Researcher: A phenylalanine on one of the target's strands sits in the middle of this site. The target is the molybdopterin synthase sulfur carrier subunit, and our minibinder has 70 residues.

Target: MSINVLFFARYSEAVGWDSLEVEGDFATVEDLRKTLAADPGFEVLNETSLMCARNQELCNLDEPLQAGDEVAFFPPVTGG

Starting design: MKIKKRKMISPESRAEIMYKILERASENYSPEEVMSIAKLFVEDMGGRSDEVYEKYIDILKKFAKKIKKQ

Here is the predicted structure of the unmutated complex.
């Protein structure tokens, strides 16, 4: 499945891009996060309490994904 | 997993996505939580030095004040 991944604030600075198109098999936002965070340059996504949104709605990491979804990641508001 | 594309998003699209996230969050989250996310987004936009982001920063600040009144 293809997912559009967005980064905001210091996550976009750390990754170096505003967005990615990612191809893979992801059942949930957590599956996507873990897979990306394992790659060099994406380690920032391992932060506890990072924020996410699916299709512009804030969600938990257990949120189910569908092909073509848009997932945004951004830092916790407490500076995590 | 395969990363097919990497890109920078247009200022208009990025700001619009941020605003919609906040608007939808205001339906289910406390004003304090929404304000914290709004501050994060304002800081993100302000660091980009684009005139379009300045416009959206003002819109987000007005939105945050409206939330506080409720």

How do they meet?

Modeller: Every structure and outcome here is a computed prediction, not a measurement. The binder's first two helices gather around that residue, Phe8, while its opening strand pairs with the target's strand at Glu21 and Glu23. Each candidate is compared with the working design, the best so far.

Researcher: Take isoleucine 9 to asparagine, phenylalanine 41 to methionine and aspartate 44 to isoleucine. The binder's Ile9 touches the target's Leu6, Asp18 and Ser19, Phe41 meets Phe8 and Phe74, and Asp44 hydrogen-bonds to Ala9's backbone. Do we lose affinity?

Modeller: Yes, predicted affinity falls sharply, and no reliable pose emerges. Losing nonpolar cover and a hydrogen bond together may be too much, but the edits can't be separated.

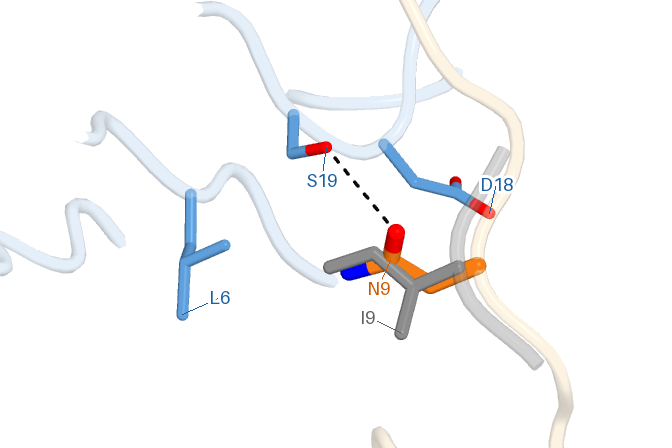
Isoleucine 9 to asparagine, old side chain gray and new orange, with the target's Leu6, Asp18 and Ser19 in blue. Only one of the repeated predictions is pictured each time, with dashes for its possible hydrogen bonds; the discussion ignores those that don't recur across predictions.

Researcher: Are lysine 7 to serine, aspartate 44 to isoleucine and arginine 48 to histidine bad news? Lys7 makes backbone bonds with the target's Asp18 and Ser19, Asp44 holds Ala9, and Arg48 hydrogen-bonds to Ser12 and salt-bridges Asp18.

Modeller: Yes, predicted binding suffers. Ser7 keeps the backbone bonds, but Ile44 only rests against Phe8 and Ala9, and His48 makes no lasting contact. The missing polar links are the likely cost.

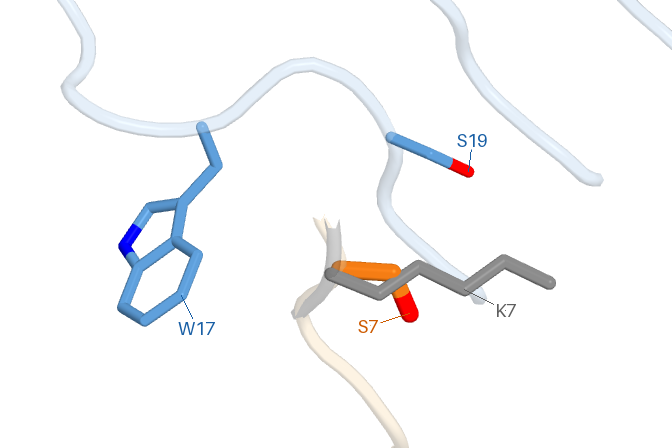
Lysine 7 to serine, with the target's Trp17 and Ser19.

Researcher: How would you classify serine 36 to tyrosine with arginine 48 to methionine? Ser36, in the second helix, touches the target's Val77, and Arg48 holds Ser12 and Asp18.

Modeller: Predicted binding is decreased. Tyr36 still just touches Val77, while Met48 loses both partners, probably because it offers neither charge nor a hydrogen-bond donor.

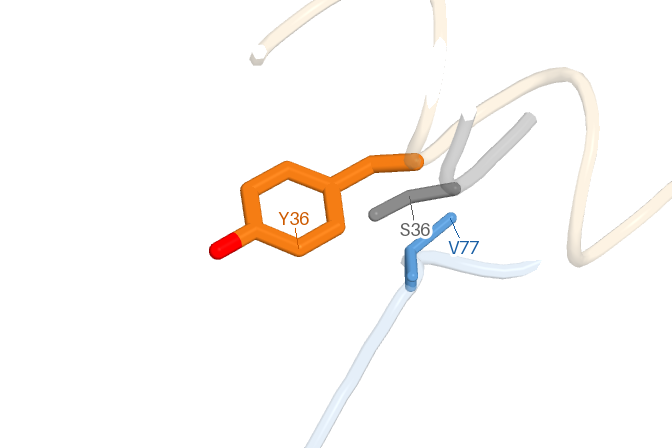
Serine 36 to tyrosine, with the target's Val77.

Researcher: Is binding diminished by isoleucine 3 to glutamate with isoleucine 21 to alanine? The strand's Ile3 lies against the target's Leu20 and Phe42, and the first helix's Ile21 against Ala53, Gln56 and Leu58.

Modeller: Yes, greatly diminished in the prediction, with no dependable pose. Charge in one greasy patch and a gap in another could each be responsible.

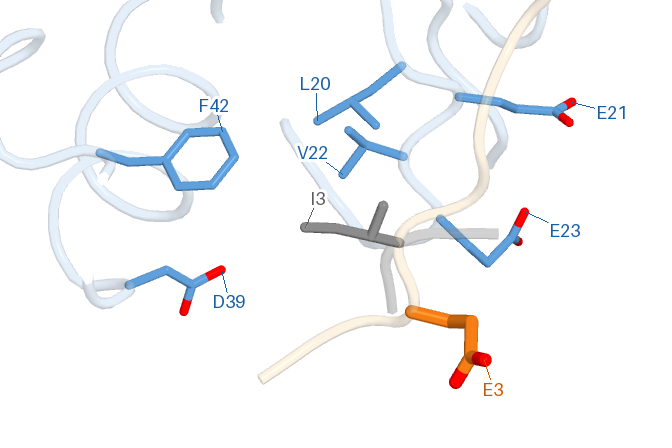
Isoleucine 3 to glutamate, with target residues including Leu20, Val22 and Phe42.

Researcher: Tell me if methionine 1 to arginine, isoleucine 3 to leucine and phenylalanine 41 to leucine compromise binding. Met1 touches the target's Val22, Phe26, Thr35 and Leu36, Ile3 meets Leu20 and Phe42, and Phe41 meets Phe8 and Phe74.

Modeller: Yes, predicted binding is compromised. Arg1 and Leu41 make no stable contact. Leu3 takes over the backbone bond to Glu23, and the binder's Lys4 moves toward Leu36, Asp39 and Phe42, suggesting the strand slips out of register.

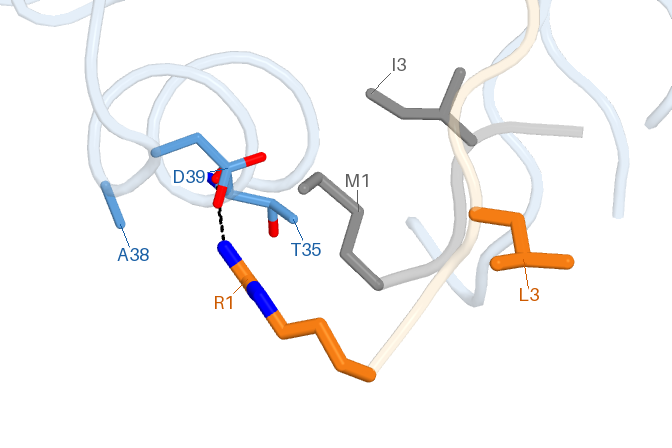
Methionine 1 to arginine and isoleucine 3 to leucine, the old binder laid onto the new pose, with the target's Thr35, Ala38 and Asp39.

Researcher: With isoleucine 9 to phenylalanine and isoleucine 17 to leucine, do we lose affinity? Both old residues touch the target's Leu6, and Ile17 also meets Phe8.

Modeller: Yes, predicted affinity falls. Phe9 keeps its predecessor's contacts, but Leu17 only grazes Leu6, Phe8, Gln56 and Glu70. Leucine's different branching may fit less well.

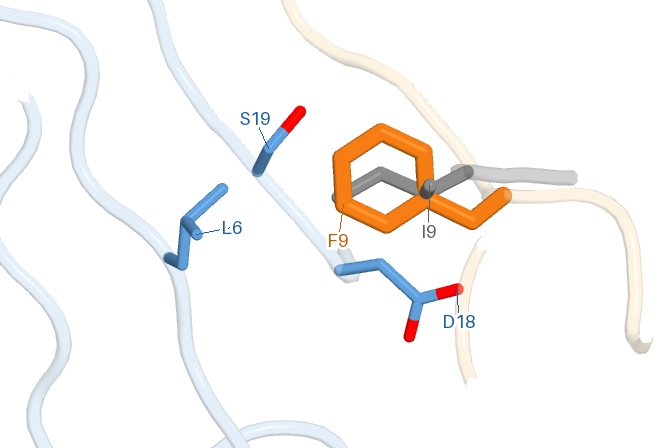
Isoleucine 9 to phenylalanine, with the target's Leu6, Asp18 and Ser19.

Researcher: Are methionine 1 to proline and lysine 5 to proline bad news? Met1 covers the patch around the target's Phe26, and Lys5 makes a backbone bond with Glu21.

Modeller: No, predicted binding rises, and this becomes the working design. Pro1 touches only Thr35, Pro5 settles against Trp17, and the binder's Ile21 reaches Phe8. Some strand contacts go, but proline restricts the backbone and may hold this segment in a useful shape.

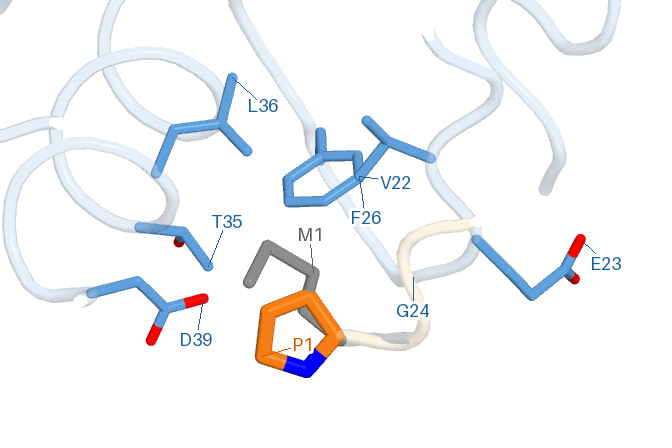
Methionine 1 to proline, with target residues including Phe26, Thr35 and Leu36.

Researcher: Classify arginine 14 to glutamine, isoleucine 37 to valine and aspartate 44 to leucine. Arg14 bonds to the target's Phe7 backbone, lies on Phe8 and salt-bridges Asp18; Ile37 touches Met51; Asp44 holds Ala9.

Modeller: Predicted binding is greatly decreased. Gln14 still meets Phe8 and hydrogen-bonds to Asp18, Val37 touches Met51 and Leu58, and Leu44 touches Phe8. The salt bridge and the backbone bonds on either side of Phe8 are gone, which plausibly explains it.

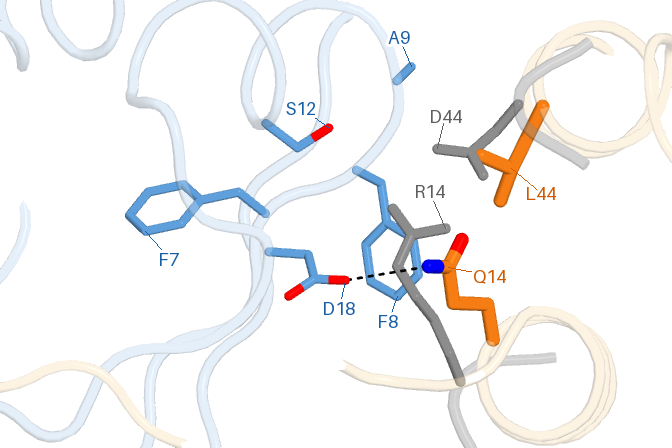
Arginine 14 to glutamine and aspartate 44 to leucine, with the target's Phe7, Phe8, Ala9, Ser12 and Asp18.

Researcher: Is binding diminished by lysine 4 to asparagine with glycine 47 to aspartate? Lys4 pairs with the target's Glu21 through the backbone, and Gly47 has no regular partner.

Modeller: Yes, the predicted drop is large. Asn4 keeps the pairing, Asp47 finds no partner, and the binder's Ile21 leaves Phe8. The contacts explain little; replacing a glycine near the second helix's end might strain the backbone.

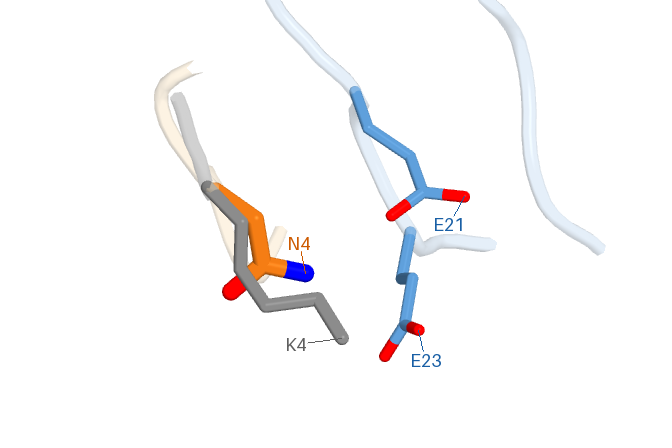
Lysine 4 to asparagine, with the target's Glu21 and Glu23.

Researcher: Tell me if isoleucine 17 to leucine with glutamate 32 to aspartate compromises binding. Ile17 now touches the target's Glu70, and Glu32 is off the interface.

Modeller: Yes, binding is predicted to weaken. Leu17 meets Leu6, Phe8 and Gln56, Asp32 stays uninvolved, and the binder's Ile21 loses Phe8. Leucine may displace its neighbour, though aspartate also suits helices less well.

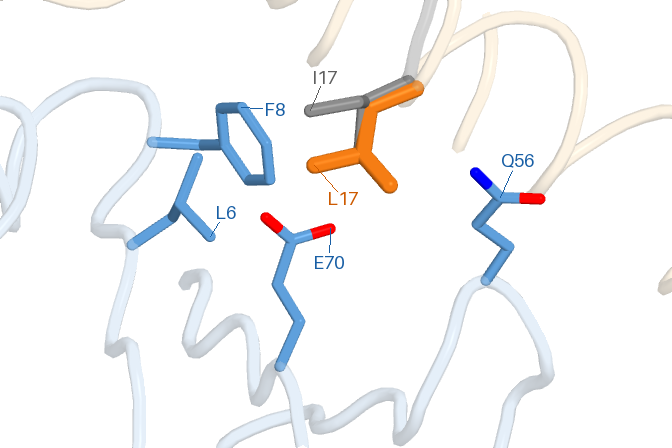
Isoleucine 17 to leucine, with the target's Leu6, Phe8, Gln56 and Glu70.

Researcher: Do we lose affinity with lysine 4 to glutamine, isoleucine 37 to leucine and aspartate 44 to leucine? The old residues contact the target's Glu21, Met51 and Ala9, respectively.

Modeller: Yes, predicted affinity falls steeply, leaving no trustworthy pose. Every candidate replacing Asp44 has fared worse, which suggests its hydrogen bond matters, though it never changes alone.

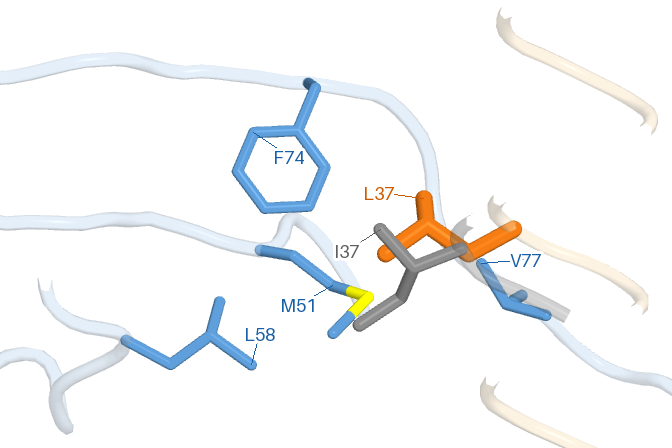
Isoleucine 37 to leucine, with the target's Met51, Leu58, Phe74 and Val77.

Researcher: Are lysine 4 to alanine, isoleucine 21 to arginine and glutamate 32 to asparagine bad news? Lys4 pairs with the target's Glu21, Ile21 sits among Phe8, Ala53, Gln56 and Leu58, and Glu32 has no partner.

Modeller: Yes, predicted binding suffers badly, and the pose is unresolved. I suspect Arg21: like alanine earlier, it seems a poor replacement for a branched nonpolar side chain in that hollow.

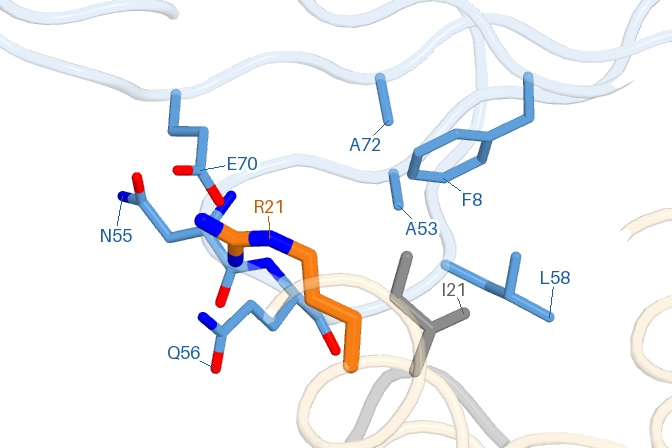
Isoleucine 21 to arginine, the variant laid onto the earlier design's pose, with target residues including Phe8, Ala53, Gln56 and Leu58.

Researcher: Classify arginine 6 to asparagine with glutamate 33 to leucine. Arg6, in the loop after the strand, touches the target's Leu20; Glu33, in the second helix, makes no regular contact.

Modeller: Predicted binding is increased, so both edits enter the working design. Asn6 touches Ser19 and Leu20, Leu33 brushes Met51 and Val77, and the binder's Ile37 reaches Phe74. Leucine may suit that nonpolar rim better than a charge, but either edit could be helping.

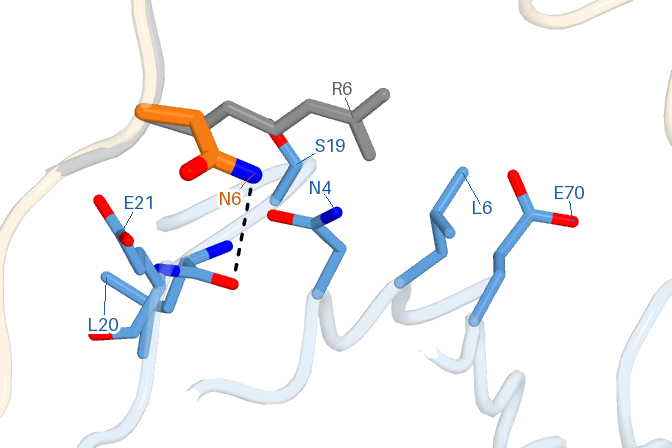
Arginine 6 to asparagine, with target residues including Ser19 and Leu20.

Researcher: Is binding diminished by lysine 4 to asparagine, glutamate 16 to methionine and glutamate 54 to lysine? Lys4 pairs with the target's Glu21, and neither helical glutamate has a target partner.

Modeller: No, it is enhanced in the prediction, and we carry all three forward. Asn4 keeps the pairing, Met16 and Lys54 stay off the interface, and the binder's Ile17 gains Gln56. Contacts hardly explain this, though shedding negative charge may suit an acidic target. Asn4 also appeared in the Asp47 candidate, so that loss probably comes from Asp47 or the context.

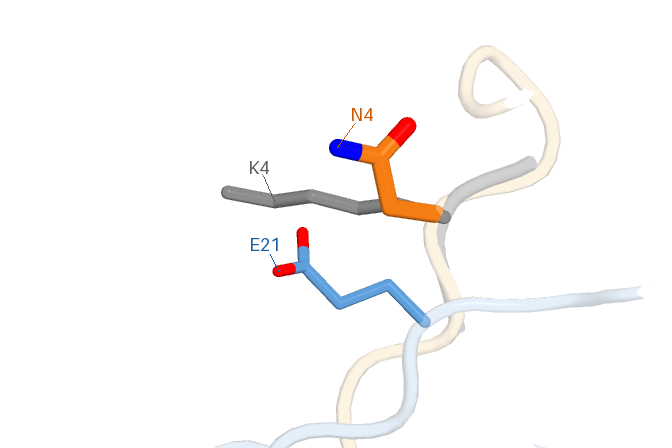
Lysine 4 to asparagine, with the target's Glu21.

Researcher: Tell me if arginine 14 to leucine with arginine 48 to lysine compromises binding. Both arginines salt-bridge the target's Asp18; Arg14 also bonds to Phe7's backbone, and Arg48 to Ser12.

Modeller: Yes, predicted binding is compromised. Leu14 lies against Phe8 and Asp18 without polar bonds, and Lys48 keeps its salt bridge but loses Ser12. Arginine's broad, charged tip can probably serve several partners as these replacements cannot.

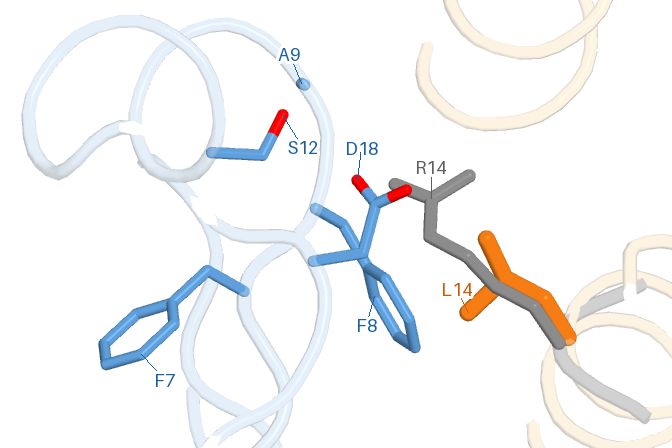
Arginine 14 to leucine, with the target's Phe7, Phe8, Ala9, Ser12 and Asp18.

Researcher: With isoleucine 9 to tyrosine and isoleucine 17 to threonine, do we lose affinity? Ile9 touches the target's Leu6 and Ser19, and Ile17 touches Leu6, Gln56 and Glu70.

Modeller: No, predicted affinity is about the same, and the working design stands. Tyr9 adds the target's Asn4 and a hydrogen bond to Glu70, but Thr17 keeps only Leu6, and the binder's Arg14 loses its salt bridge. Gains and losses may cancel.

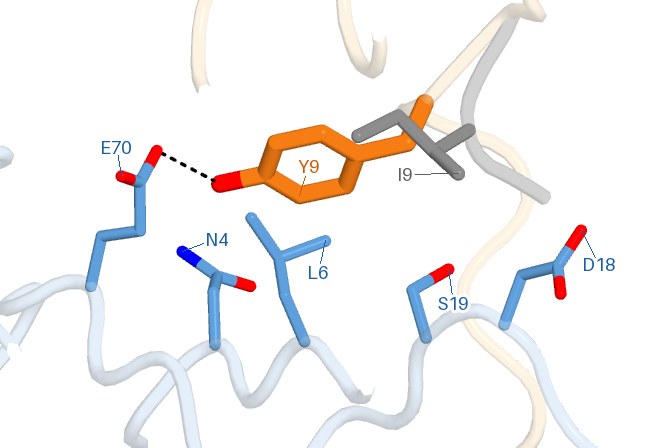
Isoleucine 9 to tyrosine, with the target's Asn4, Leu6, Asp18, Ser19 and Glu70.

Researcher: Are methionine 18 to glutamine and serine 36 to glycine bad news? Met18 lies on the target's Phe8, and Ser36 on Val77.

Modeller: Yes, predicted binding suffers. Gln18 still meets Phe8, Gly36 hardly reaches Val77, and the binder's Ile17 loses Leu6 and Gln56. A polar amide may cover the ring poorly, and glycine may loosen the helix.

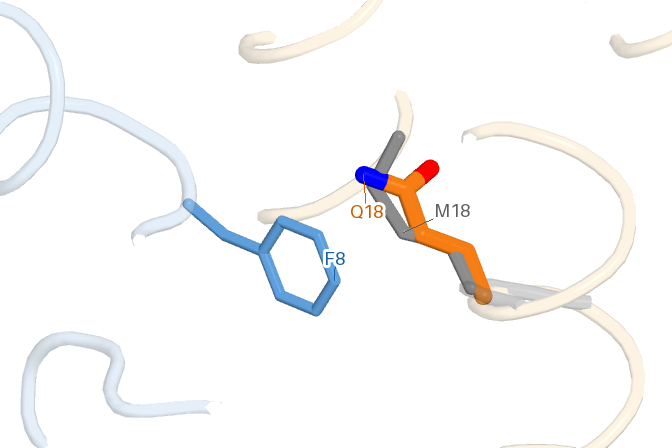
Methionine 18 to glutamine, with the target's Phe8.

Researcher: Classify isoleucine 9 to tyrosine with alanine 64 to glutamate. Ile9 touches the target's Leu6 and Ser19, while Ala64, in the third helix, is off the interface.

Modeller: Predicted binding is essentially unchanged, so neither edit is kept. Glu64 finds no partner. Tyr9 again bonds to Glu70, and the binder's Arg14 again loses its salt bridge, suggesting a trade.

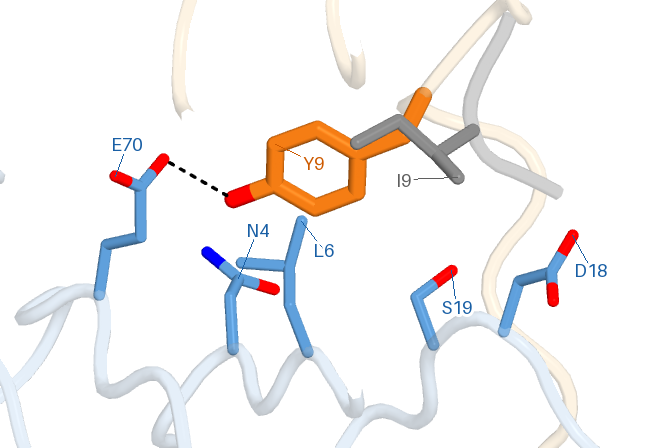
Isoleucine 9 to tyrosine, with target residues including Leu6, Asp18 and Glu70.

Researcher: Which design comes out best overall?

Modeller: The one carrying Pro1, Asn4, Pro5, Asn6, Met16, Leu33 and Lys54. It is predicted to bind far better than the start, with a confidently modelled interface.

Final design: PKINPNKMISPESRAMIMYKILERASENYSPELVMSIAKLFVEDMGGRSDEVYKKYIDILKKFAKKIKKQ

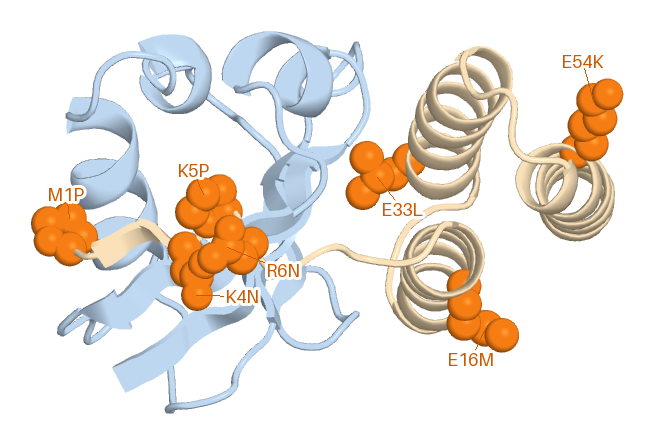
The final complex, target pale blue and binder pale orange, with side chains that differ from the start as orange spheres.

Researcher: So what does this target want from a binder?

Modeller: Edits come in groups, so individual preferences are inferences. The predictions favor nonpolar cover for the target's Phe8 from the binder's Met18, Ile21 and Phe41, with Ile37 and Leu40 against Phe74 and Val77. Polar anchors flank that core: the binder's Arg14 for Phe7's backbone and Asp18, Asp44 for Ala9's backbone, and Arg48 for Ser12 and Asp18.

They also favor an opening strand paired in register, its Ile3 against the target's Leu20 and Phe42, with prolines at binder positions 1 and 5. Position 9 takes isoleucine or tyrosine beside the target's Leu6. They disfavor charge at binder position 3, a small or charged residue at 21, leucine at 17, aspartate at 47, and trading the polar anchors for greasy side chains.